The starting nanobody (VHH) sat against a mostly helical, acidic face of its target, the Bacteroidota nucleoid-associated protein CFE21_00365.

Target: MFDKLGAAKQMADDVKAKLDTITVTGEAANGQVKVVSTGNRKITEVTVDESLLNPVNKEELEDLLVIATNRALELAENVSESEMRAMMSSMMPGLGGLFGK

Starting nanobody: QVQLVETGGGLVQAGGSLRLSCAASGNIGGRNIMGWYRQAPGKQRELVAAISRSGTTYYADSVQGRFTISRDNAKNAVYLQMNSLTPEDTAVYFCNARVLDRYGGGSLYNYWGQGTQVTVSS

Co-folded model of the target and the binder:
């Protein structure tokens, strides 16, 4: 039990560390607004095309940021789920047959 | 499909005034910015004035204090009152609508009118 618990913790730590090295990008307005997140849903970069930096564009930019941010977070969640599933499968290759049947 | 139709251009003496109008036909959606660009012969098209749906405005430095942009959201129309005109204001003026597709993909679409000539004689 202790060895299995320690191994599971190490694999979870390894997935978290791997997800820190993976980035995803949510975009809006054909790339004029970009939000970059790690696989752990940490936003690391926001870029806005200079043509959008005018007070008349305030509401438009706010909407675009919401769109791009939510896209980045969704992509990060998808990557996190995929990496966790792959780790569980490699750690317990026969488990799916035992529970999924 | 969206079409923009400009009216109000013409010939005017320096110091005079003109009022440009532009109305959108078709559905331009809820989030949009309307404005006016101009292009003089041999020059690049430049933004003159813009107004958001909530009423926030922008004016180029060259027209600040002389031009006033306004809009009618119910008609999807934009207006440019041009006062104290000088020969340097001579150009083709284009109506523009920039529309955000909030629900379909987060894309910005630009619609342009055909342009209306403004000529300011000395």
């Amino acid at each position: 039990m202790f060895d299995k618990l320690g191994a599971a913790k190490q694999m979870a730590d390894d997935v978290k560390a791997k997800l820190d090295t993976i980035t995803v990008t949510g975009e809006a307005a054909n790339g004029q607004v970009k939000v970059v997140s790690t696989g752990n849903r940490k936003i690391t970069e926001v870029t806005v095309d200079e043509s959008l930096l005018n007070p008349v564009n305030k509401e438009e930019l706010e909407d675009l940021l919401v769109i791009a941010t939510n896209r980045a977070l969704e992509l990060a969640e998808n990557v996190s789920e995929s990496e966790m599933r792959a780790m569980m499968s490699s750690m317990m290759p026969g488990l799916g047959g035992l529970f999924g049947k | 499909q969206v079409q923009l139709v400009e009216t109000g251009g013409g010939l005017v003496q320096a110091g005079g005034s003109l009022r440009l109008s532009c109305a959108a036909s078709g559905n331009i959606g809820g989030r949009n910015i309307m404005g006016w660009y101009r292009q003089a012969p041999g020059k690049q098209r430049e933004l003159v004035a813009a107004i958001s749906r909530s009423g926030t405005t922008y004016y180029a430095d060259s027209v600040q204090g002389r031009f006033t942009i306004s809009r009618d959201n119910a008609k999807n129309a934009v207006y440019l009152q041009m006062n104290s005109l000088t020969p340097e204001d001579t150009a083709v003026y284009f109506c523009n609508a920039r529309v955000l597709d909030r629900y379909g993909g987060g894309s910005l679409y630009n619609y342009w009118g055909q342009g209306t000539q403004v000529t300011v004689s000395s």

Numbering is sequential along each chain, rather than following an antibody scheme. The binder's R31 (CDR1) formed salt bridges with target E59 and D63, while its R98 and R102 (CDR3) paired with E60 and D63, respectively. Binder I33, T56 and Y58 gathered around target V56, L100 rested against D63 and L64, and the CDR3 backbone reached R71 and the loop residue A29.

Every structure here, and every gain or loss, is a computed estimate rather than a measurement. Each mutant was built on and compared with the baseline, the best design up to that point.

## Mutant 1

T56Q/G106Y was expected to hurt badly. Binder T56 (CDR2) had lain against target P55 and V56, and G106 (CDR3) had shared a backbone hydrogen bond with A29. Tyrosine may have crowded that close approach, but the mutant could not be placed reliably.

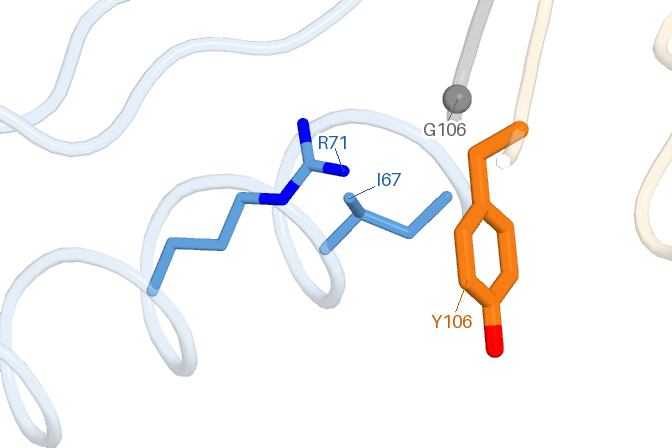
G106Y laid onto the baseline pose near target I67 and R71, with the old side chain gray, the new one orange and target residues blue. Each close-up shows one of several predicted models, with close polar atoms joined by dashes; the discussion ignores those that don't recur across predictions.

## Mutant 2

The predicted effect of T56M/L100R was negative. Binder T56 gave way to a longer side chain beside target P55 and V56, and L100 to a charged one beside D63 and L64. Arginine might suit the aspartate but would cover the leucine poorly. No dependable pose emerged to test this.

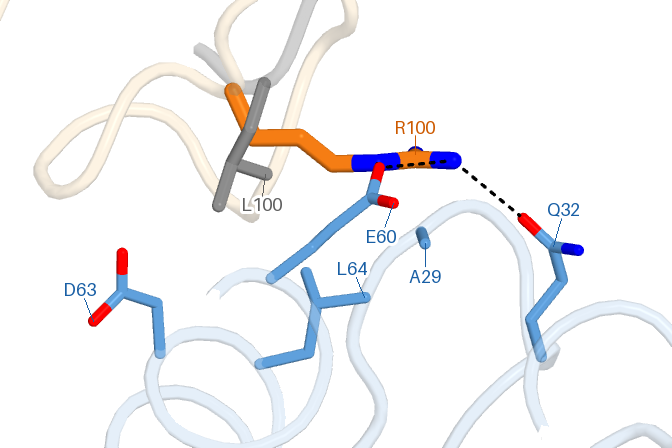
L100R with target A29, Q32, E60, D63 and L64.

## Mutant 3

I51F/S54N/R98L was expected to hurt severely. In CDR2, I51 had grazed target V56 and S54 had hydrogen-bonded to E59. Leucine could replace neither R98's salt bridge to target E60 nor its hydrogen bond to N57, a plausible cost, although the new pose was uncertain.

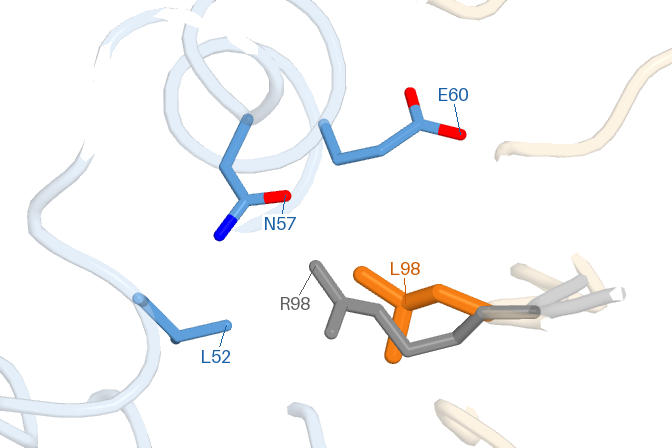
R98L beside target L52, N57 and E60.

## Mutant 4

For L100I/G105P, the predicted effect was positive, and this became the baseline. Binder I100 kept leucine's contacts with target D63 and L64, while P105 only brushed R71, where glycine had made a backbone hydrogen bond. Binder R31 shifted from target E59 toward D63, R53 picked up a salt bridge to E59, and S107 settled against A28.

Proline and β-branched isoleucine both restrict backbone motion, so they may have steadied CDR3. Neither was tested alone.

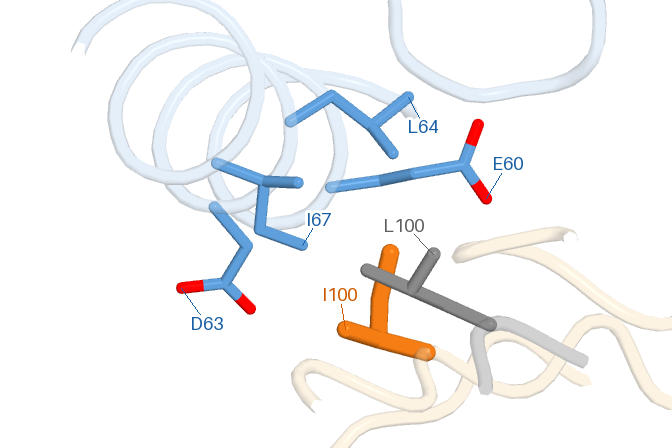
L100I among target E60, D63, L64 and I67.

## Mutant 5

R31Y/P105L/L108P had a strongly negative predicted effect. It removed the charge that binder R31 offered target D63, the proline near R71, and the leucine lying against A29 and E60. Lost charge pairing or a distorted CDR3 could have been responsible, and the complex was too uncertain to tell.

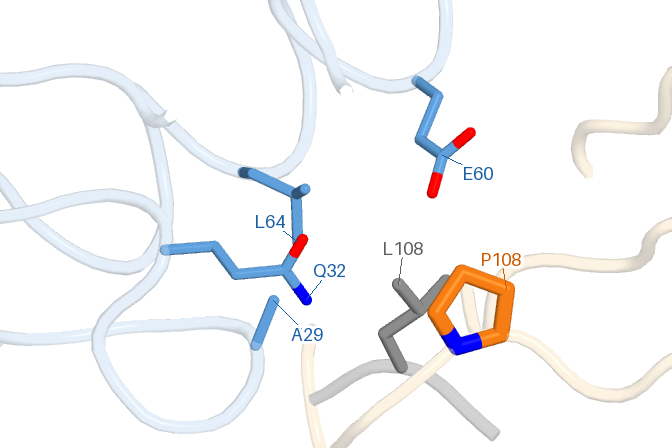
L108P near target A29, Q32, E60 and L64.

## Mutant 6

Y58D/G106E/S107M was expected to hurt a great deal. Binder Y58 had covered target V56, G106 had skimmed A29, and S107 had touched A28 and I67 while hydrogen-bonding to A29's backbone. No trustworthy pose was found. Methionine lacks serine's hydroxyl, and the added acids may have been repelled by the acidic surface.

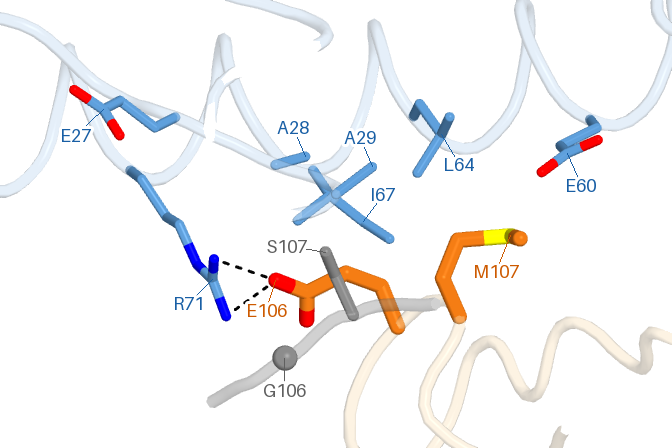
S107M and G106E with target E27, A28, A29, E60, L64, I67 and R71.

## Mutant 7

With I51L/T57S/I100L, the predicted effect was sharply negative. Binder I51 and T57 had only grazed target V56, while I100 had rested on D63 and L64. The old contacts do not explain why such conservative substitutions left the pose unresolved, especially as leucine had occupied position 100 originally.

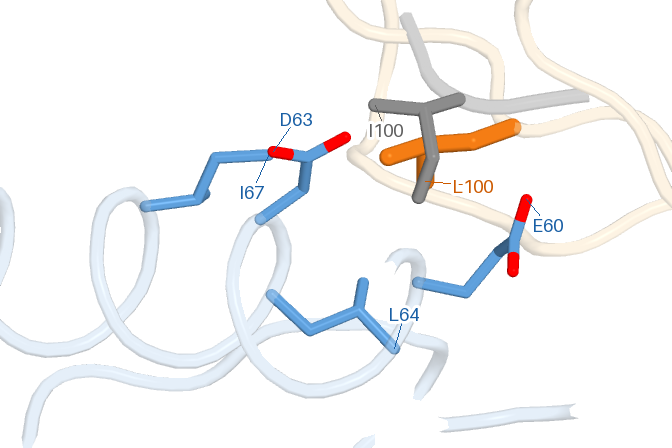
I100L beside target E60, D63, L64 and I67.

## Mutant 8

S52F/R98Y was expected to hurt considerably. Binder S52 (CDR2) had lightly touched target V56 and E59, where a phenyl ring may not fit, and tyrosine removed the charge that R98 presented to E60. Either could explain the lack of a reliable pose.

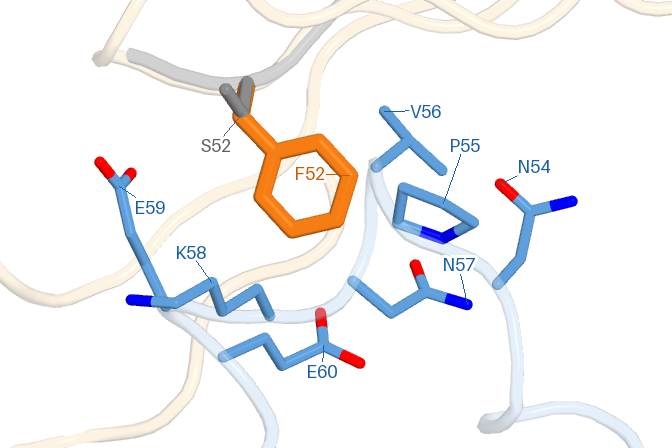
S52F laid onto the baseline pose beside target residues N54 through E60.

## Mutant 9

The predicted effect of I33S/I100Y/R102K was large and negative. It shrank the binder's CDR1 side chain against target E60, enlarged the one against D63 and L64, and shortened the one that had paired with D63 while lying along V66 and I67. The fit probably suffered, but the new contacts could not be established.

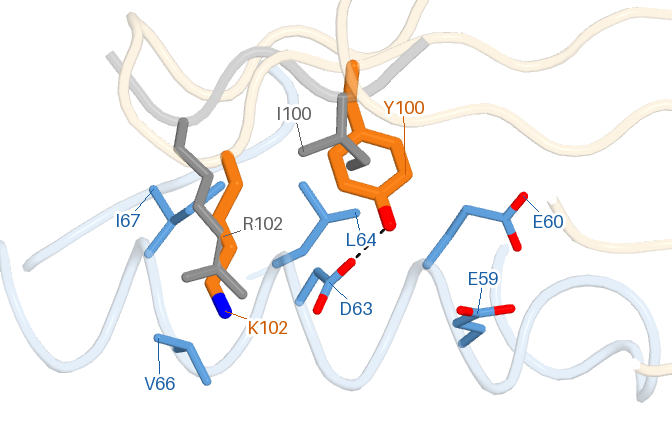
I100Y and R102K with target E59, E60, D63, L64, V66 and I67.

## Mutant 10

R31N/S52T was expected to hurt. Binder N31 hydrogen-bonded to target D63, replacing arginine's salt bridge with a neutral interaction. T52 made fuller contact with target V56, but binder T56 lost P55 and V56, and R53 lost E59. The extra methyl group may have nudged CDR2 out of position.

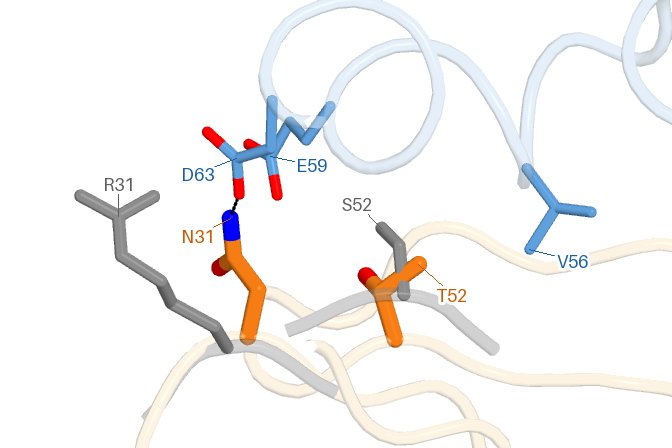
R31N and S52T near target V56, E59 and D63.

## Mutant 11

T56M/R98H/L108M had a heavily negative predicted effect. Methionines replaced binder residues that had fitted against target P55 and V56, and against A29 and E60. Histidine, shorter than arginine and mostly neutral, would be a poor partner for E60, though no convincing pose was available to check.

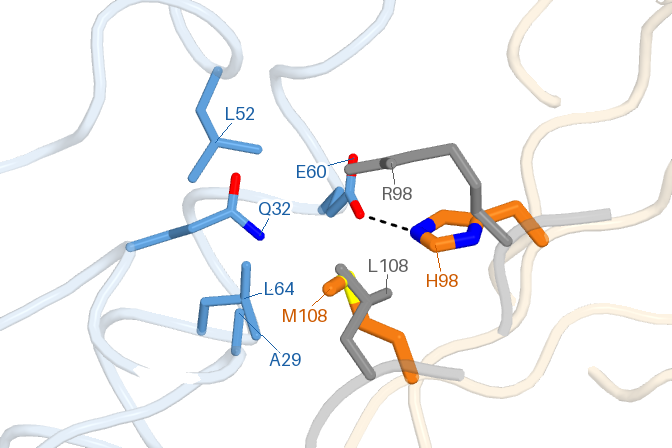
L108M and R98H with target A29, Q32, L52, E60 and L64.

## Mutant 12

R31K/G104V was expected to hurt substantially. Binder R31 had paired with target D63, and the backbone of G104 had hydrogen-bonded to R71. Lysine kept the charge, whereas valine might have blocked a CDR3 turn that needed glycine's flexibility. With the pose unsettled, the cause remained open.

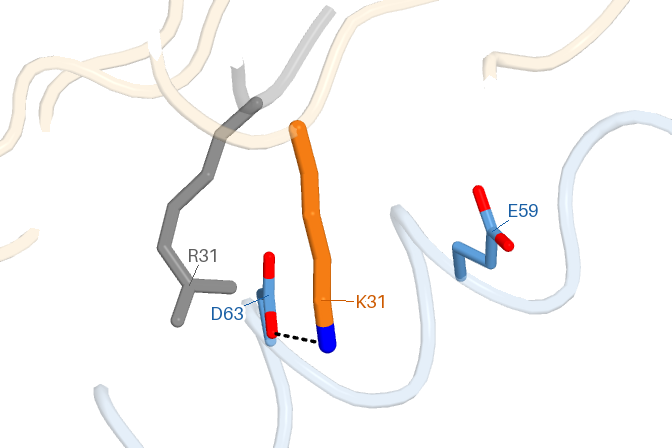
R31K beside target E59 and D63.

## Mutant 13

G30S/R102P was expected to help, and it was carried forward. Binder position 30 (CDR1) had no lasting target contact before or after. P102 stayed against target I67 but gave up arginine's salt bridge to D63 and its contact with V66. Binder L108 gained target L64, while R53 lost E59.

A stiffer CDR3 may have outweighed the lost salt bridges, although a contribution from S30 could not be excluded.

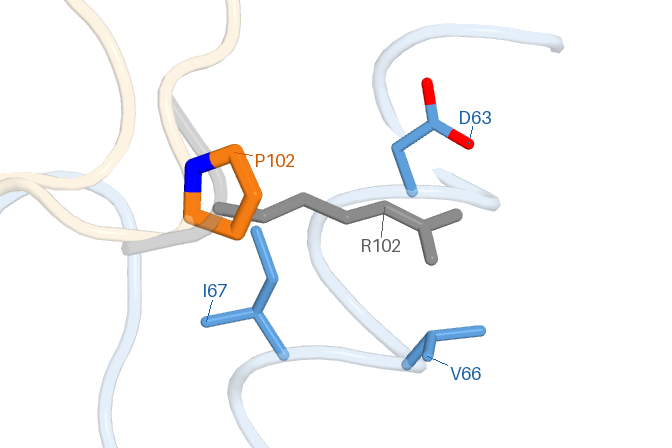
R102P with target D63, V66 and I67.

## Mutant 14

For R31K/S52I/S54R, the predicted effect was negative. Binder R31 had by now bridged target E62 and D63, but lysine held only D63. I52 leaned on target V56, R54 turned serine's hydrogen bond to E59 into a salt bridge, and I100 gained E60. These additions may not have repaid the loss of arginine's broad reach or the extra bulk in CDR2.

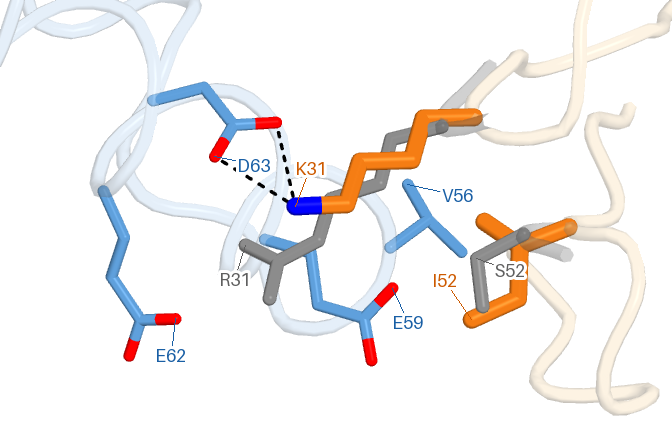
R31K and S52I near target V56, E59, E62 and D63.

## Mutant 15

I51E/S107D was expected to hurt. Binder E51 grazed target V56, as isoleucine had. D107 kept the hydrogen bond to A29's backbone and added a salt bridge to R71, but lost contact with A28 and I67. The backbones of binder G104 and P105 also lost their hydrogen bonds to R71, suggesting that aspartate had drawn that arginine away from the loop.

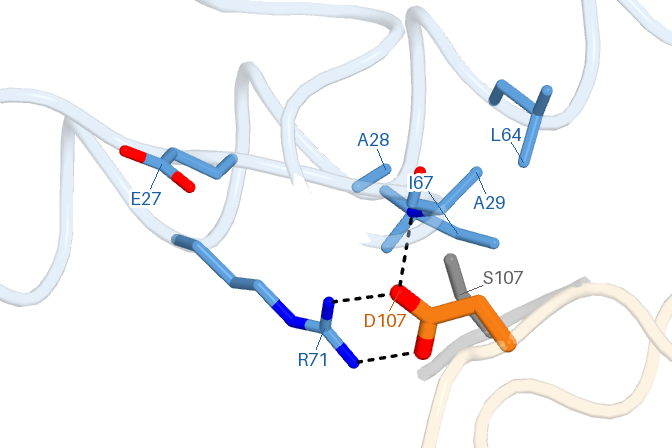
S107D among target E27, A28, A29, L64, I67 and R71.

## Mutant 16

The predicted effect of I51E/R53S/Y58T was positive, making it the new baseline. Binder E51 still just brushed target V56, and the smaller T58 preserved tyrosine's contact there. S53 dropped arginine's faint contact with target E59, while binder R31 came to rest against E59 and hydrogen-bonded to its backbone.

Trimming CDR2 may have let R31 settle in. I51E was tolerated here, which pointed toward S107D as the trouble in mutant 15.

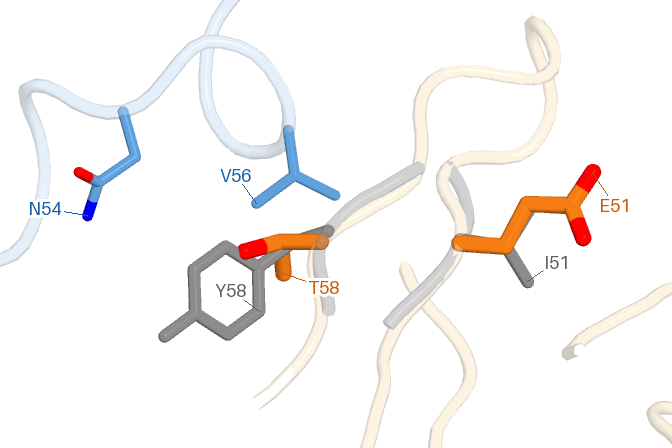
Y58T and I51E beside target N54 and V56.

## Mutant 17

I33L/R98G was expected to hurt, so the baseline stood. Binder L33 kept target E60 but lost isoleucine's contacts with V56 and N57. G98 could not form the salt bridge to E60, and L108 also left that residue, although S107 regained A28. Loosening around target E60 was a likely cause.

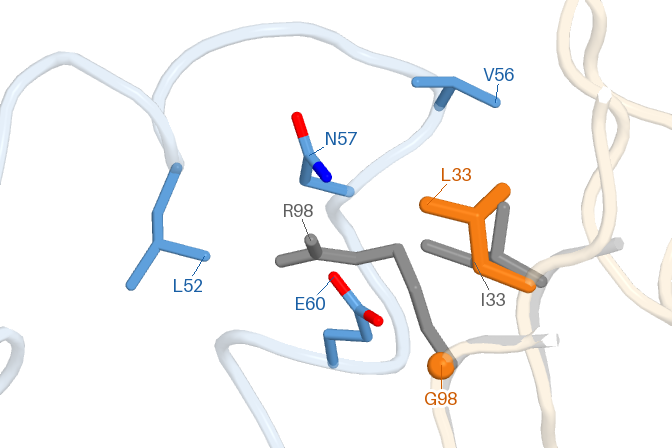
I33L and R98G with target L52, V56, N57 and E60.

## The resulting design

The best design was mutant 16, carrying G30S/I51E/R53S/Y58T/L100I/R102P/G105P. Its interface was modelled with confidence, and the predicted effect relative to the start was strongly positive.

Final nanobody: QVQLVETGGGLVQAGGSLRLSCAASGNIGSRNIMGWYRQAPGKQRELVAAESSSGTTTYADSVQGRFTISRDNAKNAVYLQMNSLTPEDTAVYFCNARVIDPYGPGSLYNYWGQGTQVTVSS

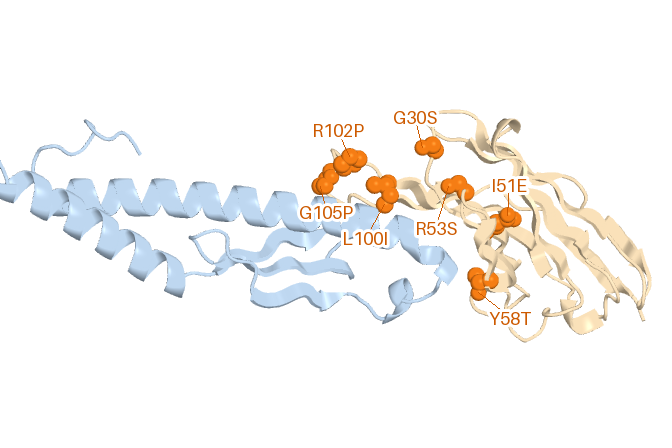
The final complex, with the target pale blue, the binder pale orange and side chains that differ from the start as orange spheres.

## What the target wants

The predictions favored arginine at binder position 31, facing target E59, E62 and D63, and at 98, facing E60. Every mutant that replaced either was expected to hurt, though always alongside other substitutions. Extra salt bridges were no guarantee: the mutants with R54 or D107 gained one and still fell behind.

Around target V56, they favored binder I33, T56 and T58, with small serines at 52 and at 54, where the hydroxyl reached E59. In CDR3, they favored aliphatic I100 and L108 against target L64, and a compact stretch of P102, G104, P105, G106 and S107. Its backbone held target R71 and A29, while P102 and S107 lay against I67.

The changes to avoid, on these predictions, were added bulk at binder positions 52, 56, 104 and 106, an aromatic or charged residue at 100, and an acid at 107 that could compete with the loop's backbone for target R71.